Nanobody design against an Acidobacteriota PIN domain protein

The surface covered by the starting nanobody was largely hydrophobic and spanned strands, helices and loops of the target, a PIN domain-containing protein from unclassified Acidobacteriota. The sequence used may be just one domain of that protein.

Target sequence: MADASGGARGGNLCHEIYGLAAISLWEVAKKVRLEKLLLPKDLPGWFADALAPTIEVLPMTAQVVTDAMRLPEFPNRDPADELIVASARVHKLILVTTDAKLKDYHHARVHYFKPALRAKRT

Starting nanobody: EVQLLESGGGLVQPGGSLRLSCAASGRLPFILSMAWFRQAPGKERELVSEIILFYPPNYADSVKGRFTISRDNSKNTLYLQMNSLKPEDTAVYYCNAILLEYGSEYDYWGQGTLVTVSS

Residues are numbered sequentially along each chain, not by an antibody scheme. All structures and effects described here were computed, and none was confirmed by experiment.

At the start, binder CDR1 lay across target Y18, V96, H111 and F113, with CDR3 joining it at the last two. CDR2 stretched from target L20 to the loop carrying L37 and L39, and on to P115–L117. Each round applied one or more swaps to the baseline, meaning the best design up to that point.

1. S33→A + I52→E + Y55→P + I98→V came out level with the starting design in the prediction. Binder A33 and V98 still met target F113, while E52 left that ring and kept P115. In a shifted pose, binder P55 lay against target L37, L39 and W46, giving up the tyrosine's contacts with M1, D3 and T98. Gains and losses may have cancelled, and the baseline was unchanged.

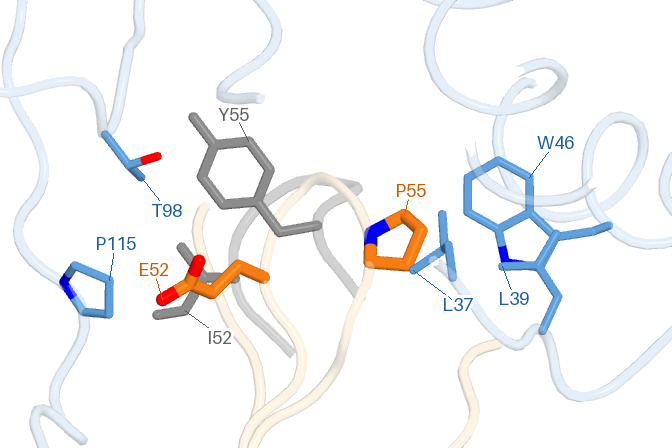
Binder Y55→P and I52→E near target L37, L39, W46, T98 and P115, with the old binder laid onto the new pose, old side chains gray, new ones orange and target residues blue. Throughout, dashed lines are the polar contacts of just the one model drawn; the discussion ignores those that don't recur across predictions.

2. F30→W made no clear difference to predicted binding. In CDR1, the phenylalanine had touched target Y18 and V96, whereas the larger indole reached only Y18. Binder L32 lost target H111, but CDR2 picked up T98 and V28, perhaps in compensation. The swap was not kept.

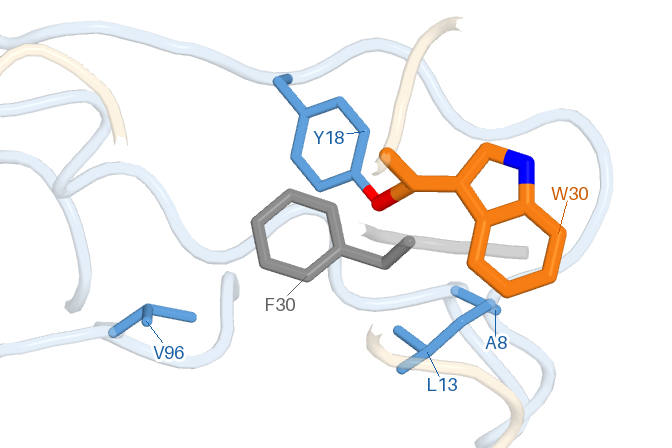
Binder F30→W beside target A8, L13, Y18 and V96.

3. F30→D + Y55→E + Y59→R + L100→D was expected to give a weaker binder and was dropped. The variant could not be placed reliably, so its contacts are unknown. Acids replaced the binder side chains that had covered target Y18 and V96 (F30), M1, D3 and T98 (Y55), and H111 (L100), while Y59 had only grazed target L117. Burying charge is costly, which may explain the result, but no single swap can be blamed.

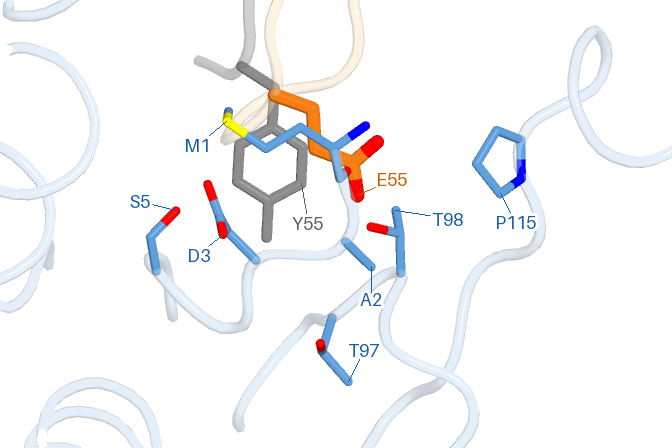
Binder Y55→E near target M1, D3, T98 and P115, with the variant laid onto the earlier design's pose.

4. F54→Y + P56→Y + N58→E + Y106→H came out far ahead in the prediction and became the baseline. The pose shifted, and CDR2 found new partners. Binder residue 54 moved from target L20 to target I55, and the unchanged binder Y55 took over L20. Where the proline had met target L37, L39 and W46, binder Y56 lay against A2, V28, K31 and L37 and hydrogen-bonded to K31. Binder E58 stayed on target L117, and residue 106 in CDR3 had no lasting contact before or after. Reseating CDR2 plausibly drove the gain, though this round could not divide the credit.

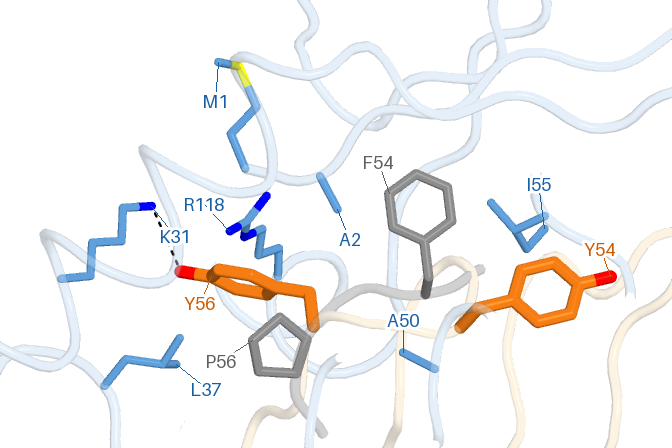
Binder P56→Y and F54→Y among target A2, K31, L37, A50 and I55.

5. Y55→I was predicted to boost binding and was carried forward. The tyrosine had touched target D3, L20, S24 and V28 and hydrogen-bonded to the D3 backbone. Isoleucine let go of D3, kept the others and added L51. A compact, branched hydrocarbon probably suited this mostly nonpolar pocket better than a long phenol. In the framework, binder N73 now formed a backbone-to-backbone hydrogen bond with target D49, although binder D72 came close to that same acid.

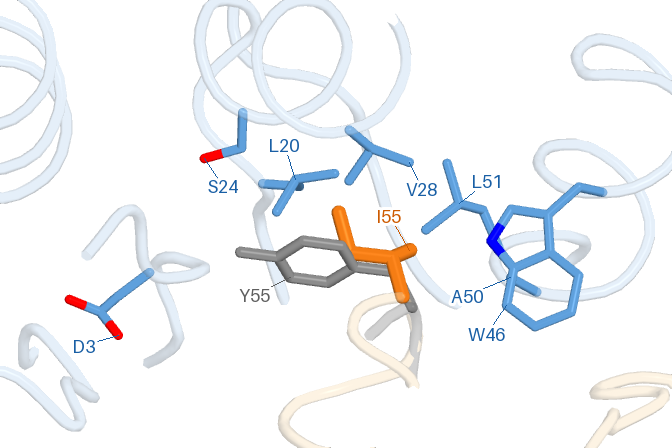
Binder Y55→I with target D3, L20, S24, V28, W46 and L51.

6. P29→V fell behind the baseline in the prediction and was set aside. The CDR1 proline had only brushed target Y18, whereas valine touched E16 and made a backbone hydrogen bond to Y18. Farther away, however, binder I55 and N73 lost contacts with target L51, and binder S74 lost its backbone bond to A52. Proline's rigidity may have helped to hold the loop in a shape that let those distant contacts form.

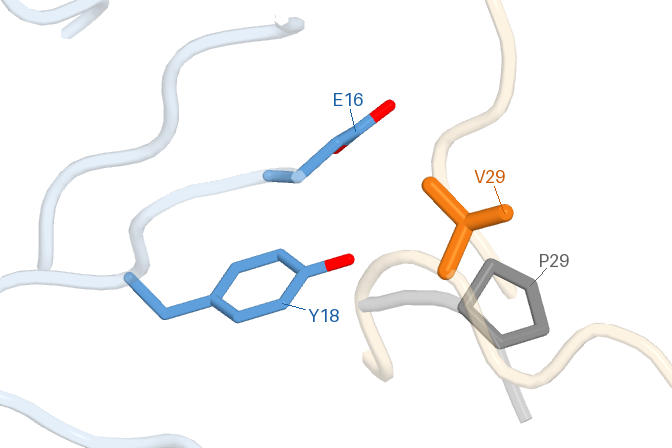
Binder P29→V next to target E16 and Y18.

7. With I98→R, the design was expected to be a stronger binder, and it became the new baseline. This CDR3 position traded a nonpolar contact with target F113 for a hydrogen bond to the backbone of K114. Arginine is long and rich in donors, well suited to reaching a backbone carbonyl. Binder S33 also left target F113, but I52 and L53 closed onto it, so the ring stayed covered.

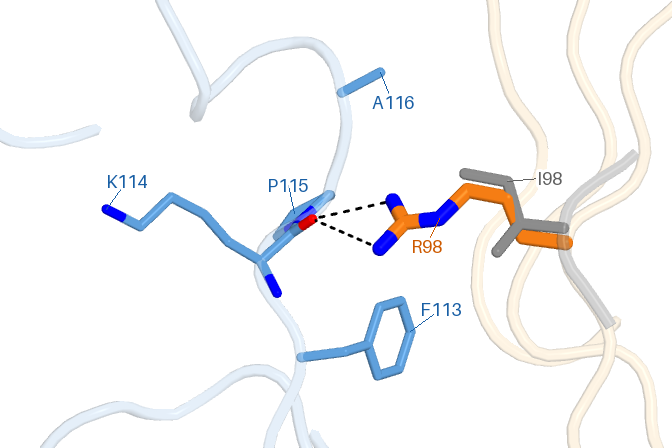
Binder I98→R alongside target F113, K114, P115 and A116.

8. G103→N left predicted binding about where it was and was not adopted. The CDR3 glycine had skimmed target H111, and asparagine made only glancing contact with I94 and H111. At the rim of the interface, the added amide apparently had little to engage.

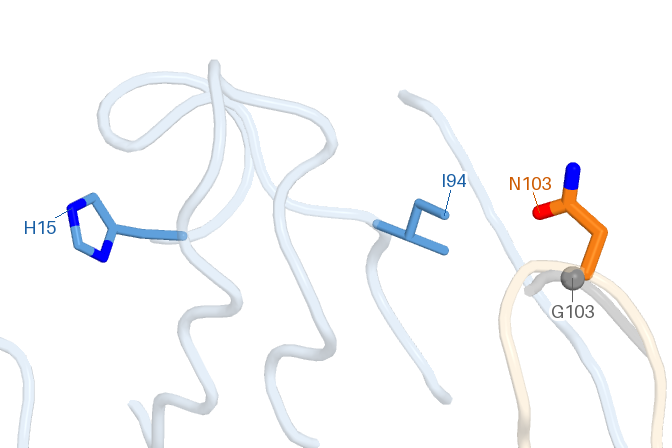
Binder G103→N near target H15 and I94.

9. L32→H was predicted to diminish binding sharply and was discarded. The CDR1 leucine had rested on target F113, and histidine touched both F113 and V96. Elsewhere, binder I55 lost target L51, E58 lost L117 and N73 lost A50. A flat, polar ring may have fitted this hydrophobic patch poorly and nudged the rest of the binder out of place.

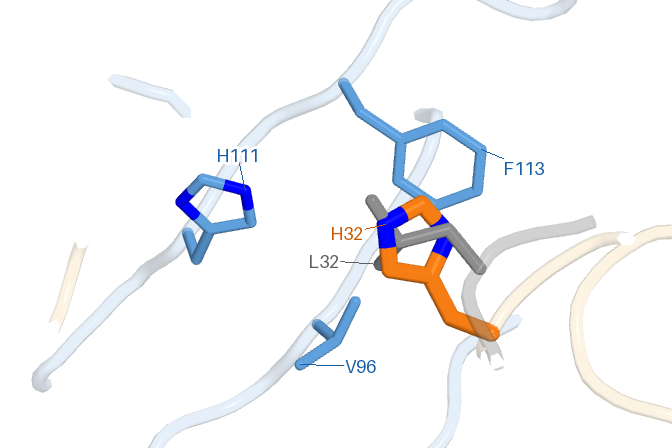
Binder L32→H facing target V96, H111 and F113.

10. F30→W, tried again on the current baseline, came out behind in the prediction and was not retained. Tryptophan preserved the contacts with target Y18 and V96 and the backbone hydrogen bond to Y18, and it added G7. Binder I55 and N73, however, both came away from target L51. The extra bulk had been tolerated in round 2, so its cost seemed to depend on the pose adopted since then.

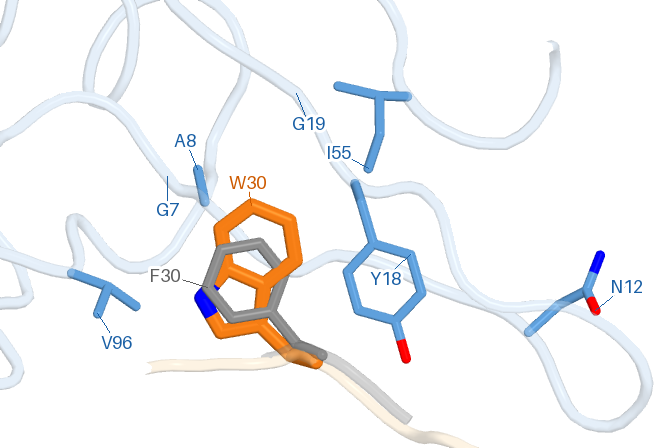
Binder F30→W among target G7, A8, Y18, I55 and V96.

11. Y54→F, which reversed one swap from round 4, was expected to yield a much weaker binder, so tyrosine stayed. The tyrosine had touched target I55, and phenylalanine spread onto Y18 and L20 as well. Meanwhile the binder's own I55 lost target L20 and S24, and the backbone bond to target Y18 passed from binder F30 to I31. No hydrogen bond to the target was seen for the hydroxyl, but it may have kept the ring from sliding into its neighbor's pocket.

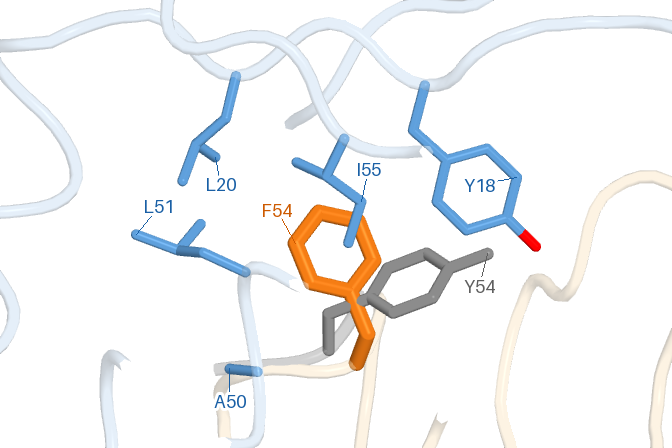
Binder Y54→F with target Y18, L20, L51 and I55.

12. E101→Y had no evident effect on predicted binding, and the baseline stood. Neither side chain at this CDR3 position stayed in contact with the target, which probably explains why exchanging an acid for an aromatic mattered so little.

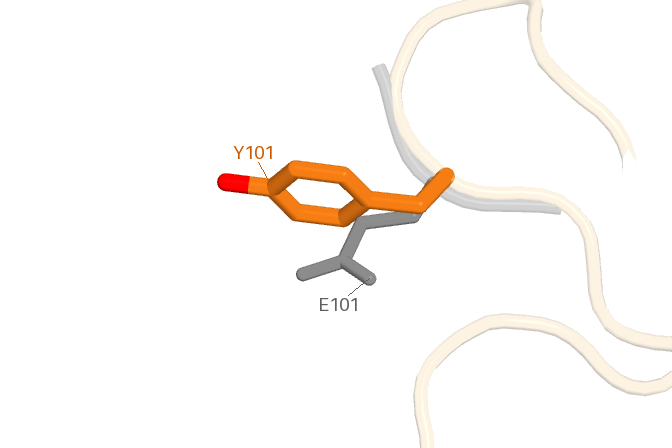
Binder E101→Y, with no target residue close enough to be drawn.

13. F30→V + L32→F + I55→D + R98→P landed far behind in the prediction and was dropped. No dependable pose emerged. The swaps altered the binder residues covering target Y18, V96 and F113, removed the arginine that bonded to K114, and put an acid at the position enclosed by target L20, L25, V28, F47 and L51. That buried charge was a likely liability, though its share could not be separated from the rest.

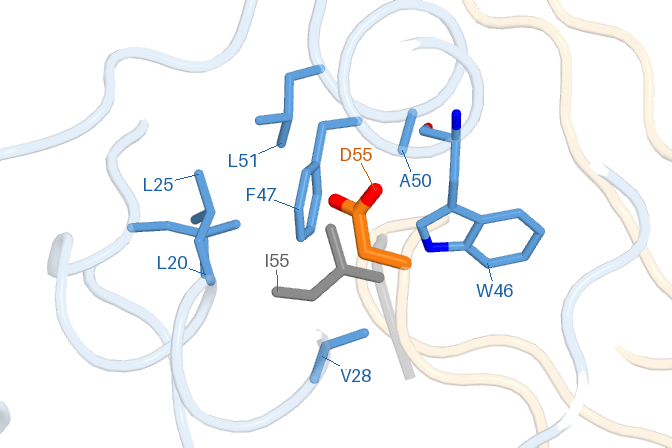
Binder I55→D amid target L20, L25, V28, F47 and L51, with the variant laid onto the earlier design's pose.

14. L32→F on its own was predicted to diminish binding greatly, and leucine remained. Like histidine, phenylalanine added target V96 to the existing F113 contact. Binder Y102 gained target G11 and N12, but binder I55 and N73 lost L51. Since a polar ring and a nonpolar ring both fared badly, shape or bulk was a likelier cause than polarity.

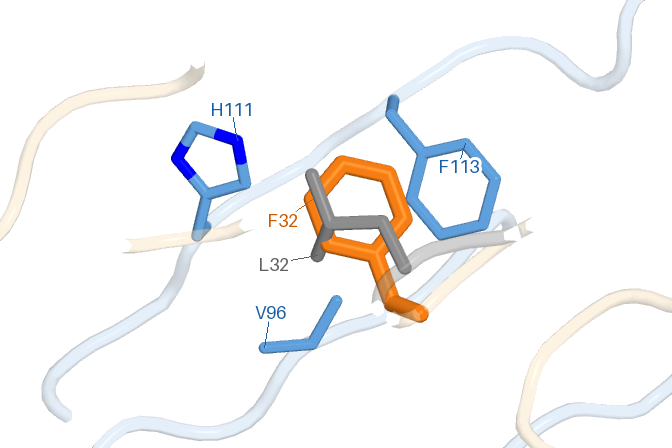
Binder L32→F against target V96, H111 and F113.

15. Y102→G finished even with the baseline in the prediction and was not taken up. Neither the CDR3 tyrosine nor the glycine held a persistent contact with the target, so the ring appeared to be dispensable.

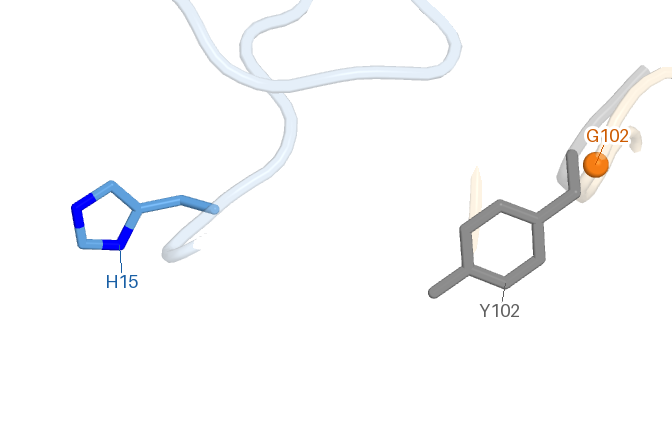
Binder Y102→G in the vicinity of target H15.

16. I52→V was expected to bind about as well as the baseline, which kept its isoleucine. Both residues at this CDR2 position sat against target F113 and P115. Valine has the same branching with one carbon fewer, and that seemed enough to cover the site.

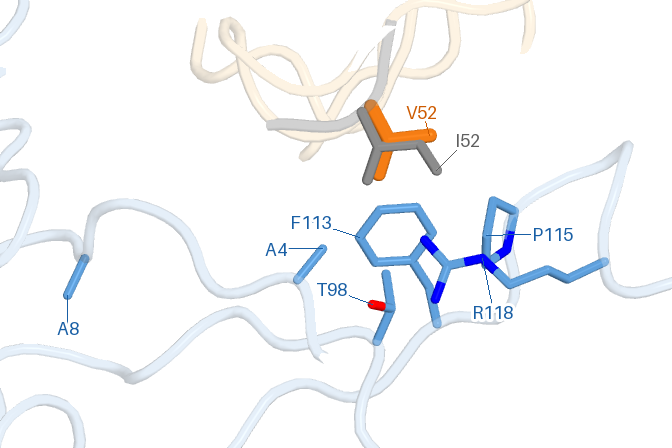
Binder I52→V near target T98, F113 and P115.

17. F30→W + Y56→N + G103→Y + E105→M was expected to make a far weaker binder and was left behind. Its placement was too uncertain for new contacts to be read. In the baseline, binder Y56 had hydrogen-bonded to target S24 and leaned on V28, E105 had hydrogen-bonded to H111, and G103 had lain at the edge of that histidine. F30→W had already been unfavorable alone, and disturbing these polar contacts may have added to the loss.

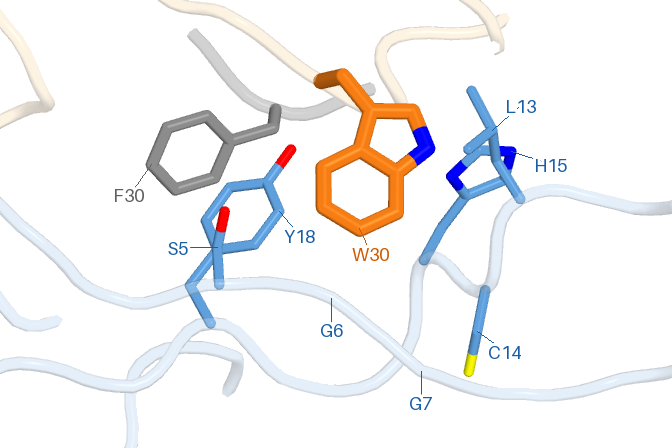
Binder F30→W near target G7, L13, H15 and Y18.

18. For L53→F, the prediction was a steep drop in binding, and the swap was not kept. The CDR2 leucine had fitted against target V96 and F113, and phenylalanine reached S5, T97 and T98 as well. Yet binder I52 lost target F113, while binder I55 and N73 lost contacts with L51. As at position 32, the ring seemed to win local contacts by displacing its neighbors.

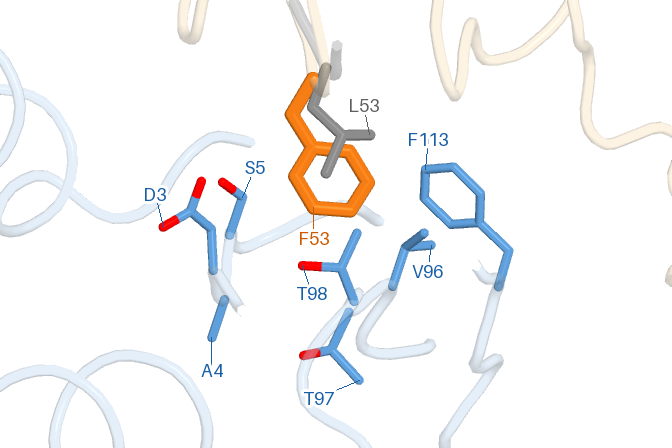
Binder L53→F among target S5, V96, T97, T98 and F113.

The best design overall was the baseline set in round 7, carrying F54→Y + Y55→I + P56→Y + N58→E + I98→R + Y106→H. It came out far ahead of the start in the prediction, and its interface was modelled with confidence.

Final nanobody: EVQLLESGGGLVQPGGSLRLSCAASGRLPFILSMAWFRQAPGKERELVSEIILYIYPEYADSVKGRFTISRDNSKNTLYLQMNSLKPEDTAVYYCNARLLEYGSEHDYWGQGTLVTVSS

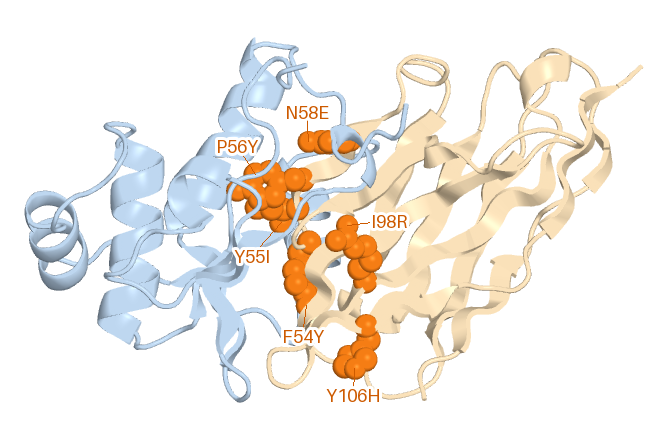
The whole final complex, with the target pale blue, the binder pale orange and the side chains that differ from the start shown as orange spheres.

For this target, the predictions favored an interface built around CDR2. Binder position 55 did best with a branched aliphatic side chain, isoleucine, in the pocket formed by target L20, S24, L25, V28, F47 and L51. Position 54 called for tyrosine over phenylalanine. Binder Y56 hydrogen-bonded to target S24, P57 covered L37, L39 and W46, and E58 formed a salt bridge with R118, though none was tested alone.

On the target's strands, the predictions favored phenylalanine at binder position 30 against Y18 and V96, with proline before it, leucines at 32 and 53 against F113, and isoleucine or valine at 52. Polar contacts completed the site: binder R98 to the target K114 backbone, E105 to H111, and framework N73 and S74 to the D49–A52 stretch. Binder positions 101 to 103 tolerated the single swaps tried.

The changes to avoid were rings at binder positions 32 and 53, tryptophan at 30 in the final pose and, less certainly, acids on the hydrophobic patches. Extra contacts at a swapped residue often came with weaker predicted binding, especially when binder I55 and N73 lost their hold around target L51.